# Antibody variants against a cytochrome c-type biogenesis protein H Ig-like domain

The target is a cytochrome c-type biogenesis protein H Ig-like domain-containing protein from unclassified Elusimicrobiota.

Target sequence (residues cited without a prefix): MKRSAALAVALIAAASGACDWLTGDFRLTGTIEISPSLQARVPKTNSVLFIIAQNGGGVPVAVHRIVNPEFPATFKMSPEDLLVPGIRRRERLNVIALLNAHGNLGAPLPGDLEGRDEETVYPGDRGVRLRLNTAH

Starting Fv (heavy chain H: and light chain L:, each numbered sequentially): VH: QVQLQQSGPRLVRPSQTLSLTCAISGDSINNIKDGWSWIRQSPSRGLEWLGRTYYFFKWSNDYAVSVKSRITVNPDTSRNQFTLQLNSVTPEDTALYYCAREKFKTGTIDIWGQGTLVTVSS VL: QSALTQPASVSGSPGQSITISCTGTSSDPFLMKLVSWYQQHPDKAPKVLLYEVSKRASGVSSRFSGSKSGNTASLTISGLQAEDQADYHCSSVTSNYLIVFGGGTKLTVL

Here is the predicted structure of the unmutated complex.
């Protein structure tokens, strides 16, 4: 009987790895708090808060900055914040917050405040929470 | 306009270290969006990306697997330069060497140095 | 053994269109998402023509265009001119953000 046509249709499968990458969809949202013991160290003006996402290999994949933040500071990272062409949809990320009075990303200087996430973050996560709890 | 100017010896003996310098004008070496790379070219291998240095929090490096055990790329921020050191060279390292600016977001080399032909022979 | 394969040479006559291919041969799922093309005249450094598959670098003629289908990127040069005689290199980015080059293609204008 005529079973050949049904078999030919079943063999059409398009597989693509492209669905595993984010370039136009990257989003990450959350809040940066500051430890009470460090509140007095926050510059009153001319401060910059950097939110940095790194992958498991330590590659900085995105950076967002907020000028003269008020704490708790909310942030939204978007595709404009990417430093790399794209990331895996399930990329394991670590998020770092850095507050300084000089506006440069570099080796921490005396007076810079830092916080790091303690849990793995993934692209698209909302409600990421970091606390500035280290003074340099 | 941004320019990359190379300098260094053109003849190196086997087992010695190949050392080249790239001076940057019209741009700053410590831009987080850029990598500073070395690329070489030979008839047998074509263009070969060797490695880079880049600035994010600190200076970091990435190297091609083929040369990783022998290569060092160092920034010199005070002179706005970066260097290539390739240890224990053999005649297989004879090539035209380029320094380059790499744009991380697009994965492109948008500025190339003039090239230095380095010959490794006794 | 390059992760990107190009034909060793292509040729065309002035006024014709020619296409140079660049095919990914690695299992890296990110390879071929970002392809750049470089033109290199004799005794000169390469210069970028296209990036992100099809975007032209500043000052590059609209005669140069790029496309991708599956794991093959293509550089097309329309209205071929004598000064287009050069070597053409493709490059791409690995999933570890390293750069890889194709073997290069010599274009001869007849």
């Amino acid at each position: 009987m005529k079973r050949s046509a049904a078999l030919a249709v079943a063999l059409i499968a398009a597989a693509s790895g492209a669905c595993d990458w984010l370039t136009g969809d990257f989003r990450l949202t959350g809040t940066i708090e500051i430890s009470p013991s460090l509140q007095a160290r926050v510059p009153k003006t001319n401060s910059v808060l950097f939110i940095i996402a790194q992958n498991g290999g330590g590659v900085p994949v995105a950076v967002h900055r907020i000028v003269n933040p008020e704490f708790p500071a909310t942030f939204k990272m978007s595709p404009e914040d990417l430093l790399v062409p794209g990331i895996r949809r399930r990329e394991r990320l670590n998020v770092i917050a850095l507050l300084n009075a000089h506006g440069n990303l570099g080796a921490p200087l005396p007076g810079d405040l830092e916080g790091r996430d303690e849990e793995t973050v993934y692209p698209g996560d909302r409600g990421v929470r970091l606390r500035l709890n280290t003074a340099h | 306009q941004v320019q990359l100017q190379q300098s260094g010896p053109r003849l190196v003996r086997p087992s010695q270290t190949l050392s080249l310098t790239c001076a940057i004008s019209g741009d700053s070496i410590n831009n987080i969006k850029d990598g500073w790379s070395w690329i070489r070219q030979s008839p047998s291998r074509g263009l070969e990306w060797l490695g880079r240095t880049y600035y994010f929090f600190k200076w970091s490096n990435d190297y091609a697997v083929s040369v990783k055990s022998r290569i060092t790329v160092n920034p010199d921020t005070s002179r706005n330069q970066f260097t290539l050191q390739l240890n224990s060279v053999t005649p297989e390292d004879t090539a035209l060497y380029y320094c380059a600016r790499e744009k991380f977001k697009t994965g492109t080399i948008d500025i190339w140095g003039q090239g230095t032909l380095v010959t490794v022979s006794s | 053994q390059s992760a990107l394969t190009q034909p060793a040479s292509v040729s065309g006559s002035p006024g014709q269109s020619i296409t140079i291919s660049c095919t990914g041969t690695s299992s890296d799922p990110f390879l071929m998402k970002l392809v750049s093309w470089y033109q290199q005249h004799p005794d000169k450094a390469p210069k970028v023509l296209l990036y992100e598959v099809s975007k032209r670098a500043s000052g590059v003629s609209s005669r140069f265009s790029g496309s991708k289908s599956g794991n093959t990127a293509s550089l097309t040069i329309s209205g071929l001119q004598a000064e287009d005689q050069a070597d053409y290199h493709c490059s791409s980015v690995t999933s570890n953000y390293l750069i890889v080059f194709g073997g290069g293609t010599k274009l001869t204008v007849l």

All structures and binding outcomes are computer predictions, not measurements.

## Step 1

Together, H:Lys33Ile, H:Tyr55His and L:Tyr97Lys are predicted to weaken binding relative to the start. In the starting design, L:Tyr97 in CDR-L3 lies against Val59, Val84 and Pro85 and hydrogen-bonds to the Gly86 backbone. H:Tyr55 in CDR-H2 meets Leu105 and Gly106, while H:Lys33 in CDR-H1 only grazes Leu83. The variant cannot be placed reliably. Putting a charge at the largely nonpolar L:97 site is a plausible cause, though no change is isolated.

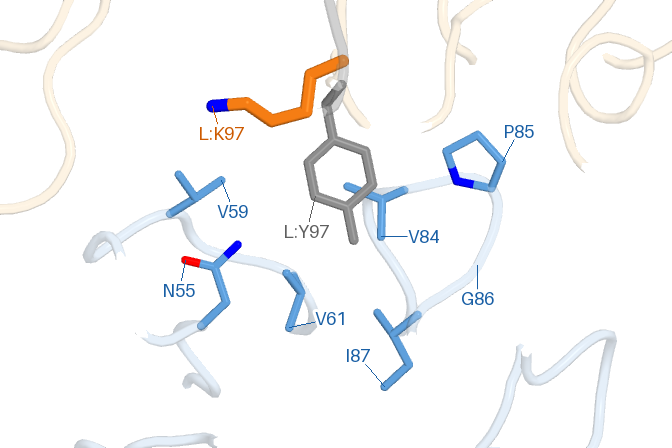
L:Tyr97Lys near Val59, Val84, Pro85 and Gly86, with the old side chain gray, the new one orange and target residues blue. The close-ups each come from a single predicted structure, whose polar contacts are dashed; the discussion ignores those that don't recur across predictions.

## Step 2

With H:Phe57Met, the binder is predicted to far outperform the start, and the change is kept. This CDR-H2 position retains Ile52 but trades Ile96 and Leu98 for Leu105. Elsewhere, H:Ile32 loses its packing against Leu105, and H:Lys105 its backbone hydrogen bond with Leu83. Flexible methionine may fit this hydrophobic patch better than a rigid ring, but the contacts alone do not explain so large a gain.

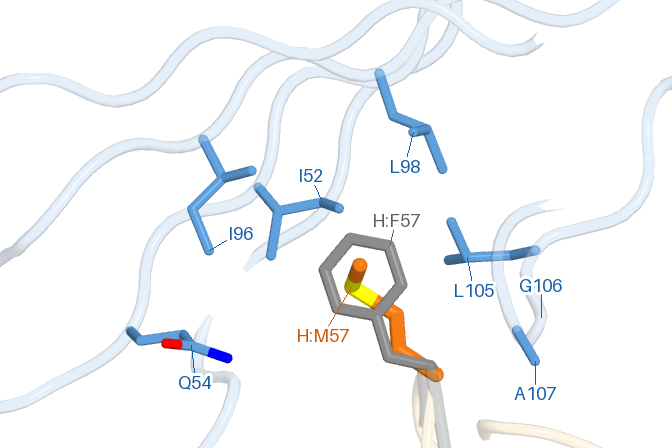
H:Phe57Met among Ile52, Ile96, Leu98 and Leu105.

## Step 3

If L:Ser95Leu is made, the binder is expected to bind far worse than the best design so far. The small serine in CDR-L3 rests against Trp21, whereas leucine meets Arg88 instead. The larger, branched side chain probably does not fit beside the tryptophan, and the new contact appears to be poor compensation.

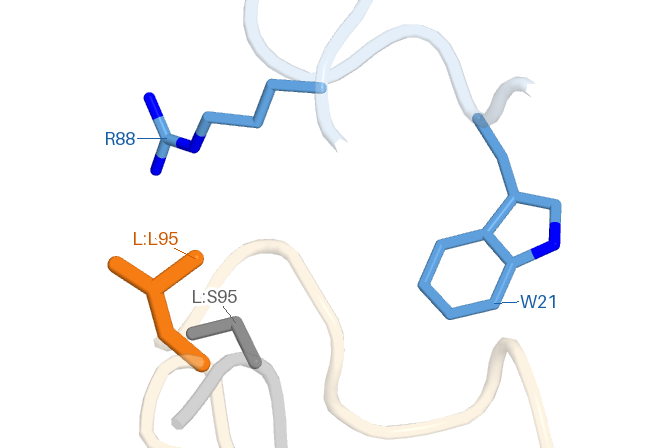
L:Ser95Leu with Trp21 and Arg88.

## Step 4

The computed outcome for H:Met57Ala, H:Lys105Tyr and L:Ser95Asp, against the best design so far, is a large loss. Beforehand, H:Met57 contacts Ile52 and Leu105, L:Ser95 touches Trp21, and H:Lys105 in CDR-H3 lies along Leu82 while hydrogen-bonding to the Pro79 backbone. No dependable binding mode emerges afterward. Alanine removes hydrophobic surface, tyrosine replaces a flexible charged donor, and aspartate adds a negative charge, so any of them could contribute.

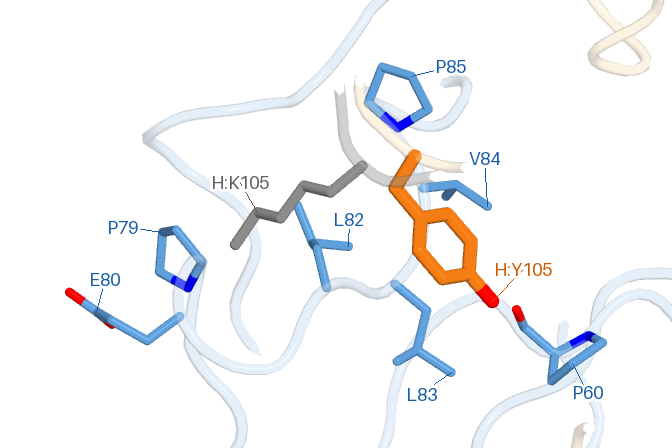
H:Lys105Tyr, overlaid on the earlier design's pose, near Pro79, Leu82 and Leu83.

## Step 5

Under L:Tyr97Leu, the modeled interface becomes much weaker, and the binder's position on the target is uncertain. Tyrosine covers Val59, Val84 and Pro85 and bonds to the Gly86 backbone. Leucine has neither its flat ring nor its hydroxyl, which suggests that hydrophobicity alone is not enough here.

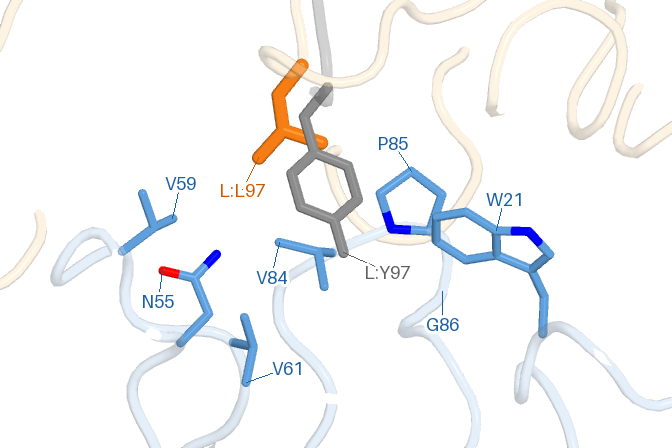
L:Tyr97Leu beside Val59, Val84, Pro85 and Gly86.

## Step 6

Should H:Phe56Val be adopted, the target is predicted to be held more weakly. The CDR-H2 phenylalanine spans a hydrophobic cluster of Ile52, Pro60, Val63, Leu83 and Leu105. Valine reaches only Pro60 and Leu83, so it likely leaves the site underfilled.

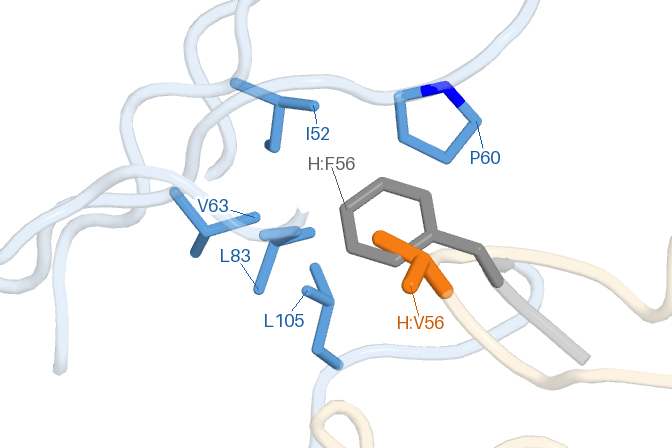
H:Phe56Val among Ile52, Pro60, Val63, Leu83 and Leu105.

## Step 7

L:Pro29Met with L:Phe30Leu strengthens predicted binding, and both CDR-L1 changes are carried forward. Position L:29 only brushes Trp21 with either side chain, while L:30 keeps Trp21 and gives up Pro85. These contacts do not account for the gain, and neither change can be credited alone.

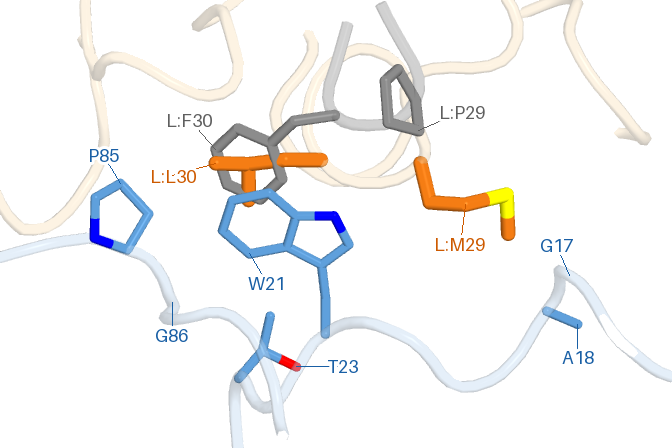
L:Pro29Met and L:Phe30Leu near Trp21, Thr23 and Pro85.

## Step 8

Assessed with L:Leu30Phe and L:Tyr97Leu, the binder is predicted to fall far short of the best design so far. Before the changes, L:Leu30 touches Trp21 and L:Tyr97 holds Val59, Val84, Pro85 and the Gly86 backbone; the new contacts cannot be assigned with confidence. Losing the tyrosine is the likelier cause, since that change alone produces a large loss in step 5.

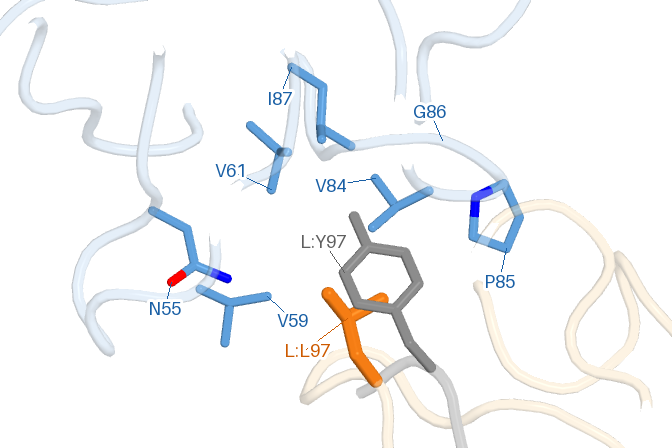
L:Tyr97Leu with Val59, Val84, Pro85, Gly86 and Ile87.

## Step 9

If H:Phe104Arg, L:Leu30Phe and L:Leu34Val are made, the binder is expected to bind better, and all three are kept. In CDR-H3, H:Phe104 only skims Leu83, Val84 and Pro85, whereas arginine hydrogen-bonds to the Pro60 backbone. H:Tyr54 also settles against Pro60. The restored L:Phe30 extends from Trp21 to Thr23, Pro85 and Gly86, and L:Val34 preserves the leucine's contact with Pro85. Both the new hydrogen bond and the broader aromatic packing may help, but their effects are not separated.

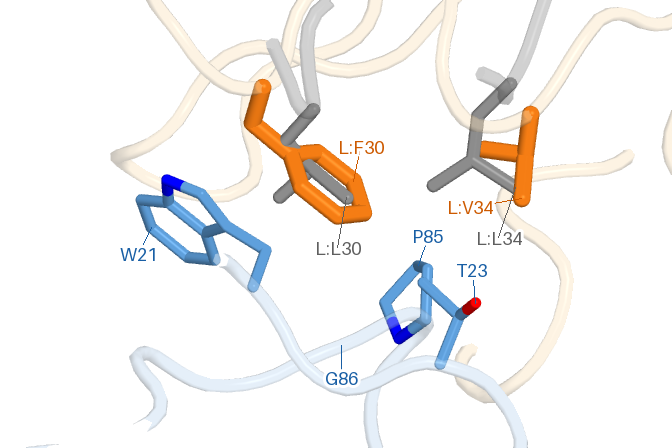
L:Leu30Phe and L:Leu34Val with Trp21, Thr23, Pro85 and Gly86.

## Step 10

For H:Ile32Thr with H:Tyr54Asn, the predicted outcome relative to the best design so far is a loss. H:Ile32 in CDR-H1 lightly touches Val63, Leu83 and Leu105, and H:Tyr54 in CDR-H2 rests on Pro60. Neither replacement keeps a consistent contact, although H:Met57 regains packing with Ile52. The smaller, polar side chains probably leave this nonpolar surface less well covered.

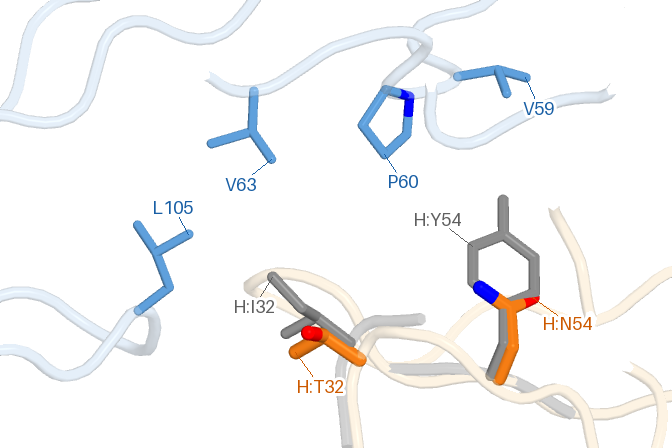
H:Ile32Thr and H:Tyr54Asn near Val59, Pro60, Val63 and Leu105.

## Step 11

Under H:Phe56Asp, the interface is predicted to become far weaker. Of the cluster surrounding the phenylalanine, aspartate retains only Pro60. H:Met57 also loses a backbone-to-backbone hydrogen bond with Ala107, and added contacts of H:Ile32 with Leu83 and H:Met57 with Ile52 do not compensate. The loss exceeds that for valine, plausibly because a carboxylate is costly to bury as well as too short.

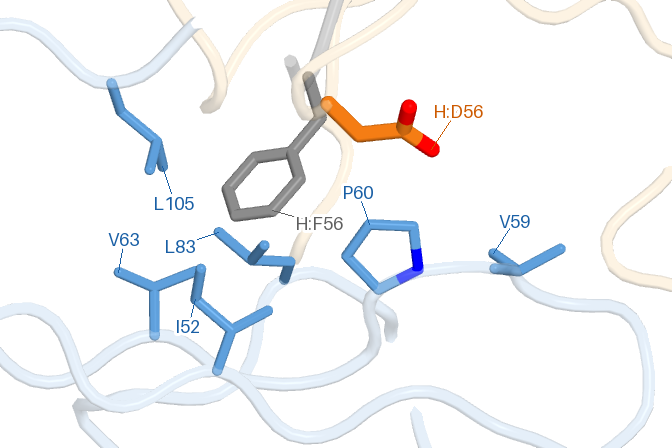
H:Phe56Asp among Ile52, Pro60, Val63, Leu83 and Leu105.

## Step 12

Should H:Tyr55His, L:Val34Ala and L:Tyr97Leu be adopted, the target is expected to be held much more weakly. L:Leu97 keeps Val84 but loses Val59, Pro85 and the Gly86 hydrogen bond. H:His55 merely grazes Leu105 and Gly106, where tyrosine lies against the glycine, and L:Ala34 still meets Pro85. Nearby, L:Phe30 loses Pro85, while L:Leu31 picks up Trp21 and L:Lys33 picks up Thr23. Given step 5, the change at L:97 is the leading suspect.

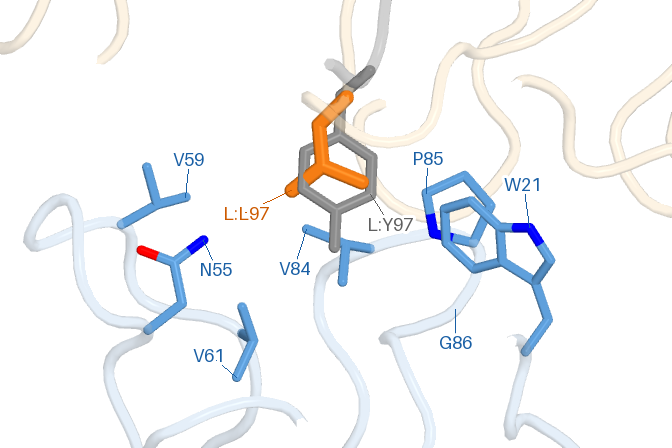
L:Tyr97Leu near Trp21, Val59, Val84, Pro85 and Gly86.

## Step 13

The combination of L:Met29Pro, L:Phe30Tyr and L:Val34Phe weakens computed binding. L:Pro29 meets Ala18 instead of brushing Trp21. L:Tyr30 retains Trp21, Pro85 and Gly86 and adds a hydrogen bond to the Gly86 backbone, but gives up Thr23, which L:Phe34 now touches along with Pro85. The contacts offer no clear reason for the loss, and an extra hydrogen bond evidently does not guarantee a gain.

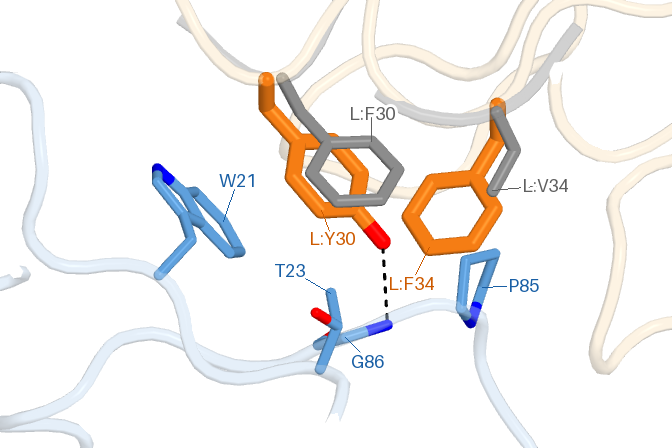
L:Phe30Tyr and L:Val34Phe with Trp21, Thr23, Pro85 and Gly86.

## Step 14

With H:Phe56Trp and L:Val93Trp, the binder is predicted to underperform the best design so far by a wide margin. H:Trp56 touches the same cluster as phenylalanine, L:Trp93 in CDR-L3 keeps the valine's contact with Pro85, and H:Arg104 gains Leu83. The contacts do not explain the result; the added bulk may strain the fit at either site.

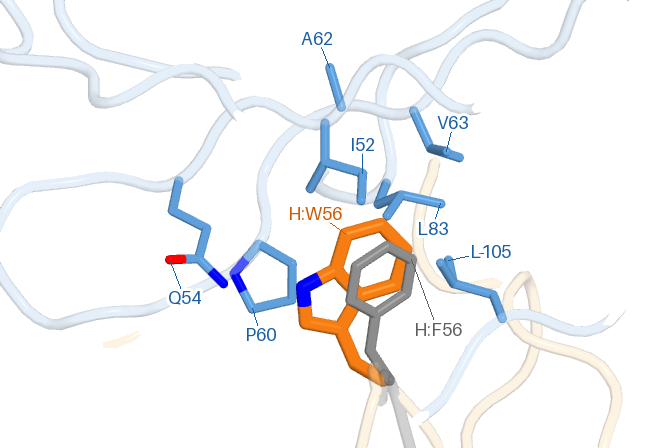
H:Phe56Trp among Ile52, Pro60, Val63, Leu83 and Leu105.

## Step 15

If H:Phe56Tyr and L:Phe30Val are made, modeled binding is far worse. H:Tyr56 keeps most of the cluster but loses Val63. L:Val30 holds none of the ring's contacts with Trp21, Thr23, Pro85 and Gly86, although neighboring L:Leu31 takes up Trp21 and Pro85. A hydroxyl in a nonpolar site, the missing CDR-L1 ring, or both could be responsible.

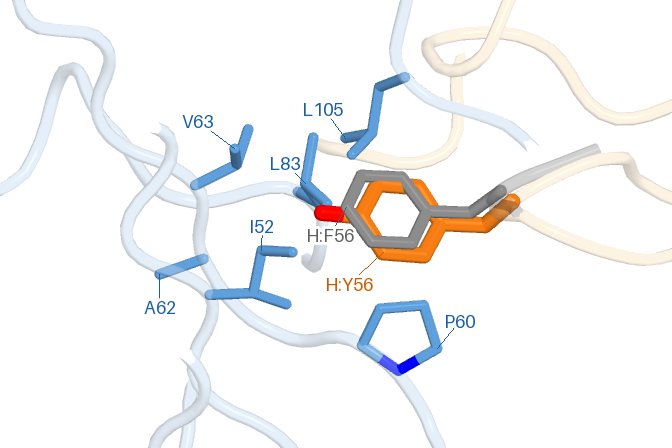
H:Phe56Tyr with Ile52, Pro60, Val63, Leu83 and Leu105.

## What the predictions favor

The best design overall comes from step 9 and is predicted to bind far better than the start, with a confidently modeled interface. It carries H:Phe57Met, H:Phe104Arg, L:Pro29Met and L:Leu34Val.

Final sequence: VH: QVQLQQSGPRLVRPSQTLSLTCAISGDSINNIKDGWSWIRQSPSRGLEWLGRTYYFMKWSNDYAVSVKSRITVNPDTSRNQFTLQLNSVTPEDTALYYCAREKRKTGTIDIWGQGTLVTVSS VL: QSALTQPASVSGSPGQSITISCTGTSSDMFLMKVVSWYQQHPDKAPKVLLYEVSKRASGVSSRFSGSKSGNTASLTISGLQAEDQADYHCSSVTSNYLIVFGGGTKLTVL

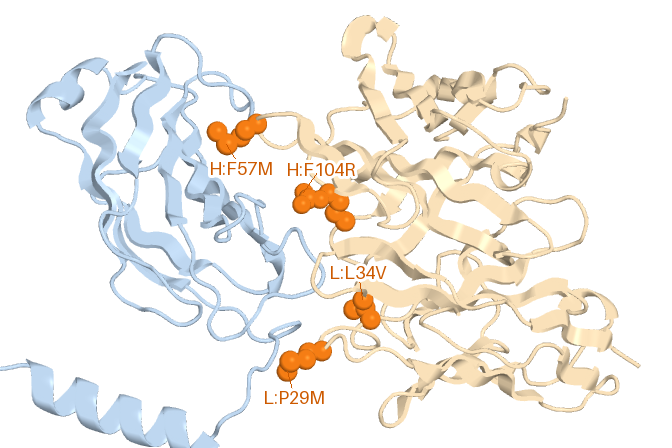
The final complex, with the target pale blue, the binder pale orange and side chains that differ from the start as orange spheres.

The predictions favor a binder that covers two largely nonpolar areas and hydrogen-bonds to the target's backbone. At the cluster of Ile52, Pro60, Val63, Leu83 and Leu105, they favor phenylalanine at H:56. Beside it they prefer flexible methionine at H:57, the only change shown to help on its own, which in the final model lies against Leu105 and Gly106 and pairs its backbone with that of Ala107.

Around Trp21 and the Val84 to Gly86 loop, they favor tyrosine at L:97 for both packing and hydrogen bonding, and a small serine at L:95. Support for the remaining positions comes only from combined changes: aromatic rings at L:30, H:54 and H:55, compact valines at L:34 and L:93 against Pro85, and long hydrogen-bond donors at H:104 and H:105 that reach the Pro60 and Pro79 backbones.

The clearest things to avoid are a short or acidic side chain at H:56 and leucine at either L:97 or L:95. Larger rings at H:56, L:34 or L:93 appear only in variants with weaker predicted binding, though always alongside other changes.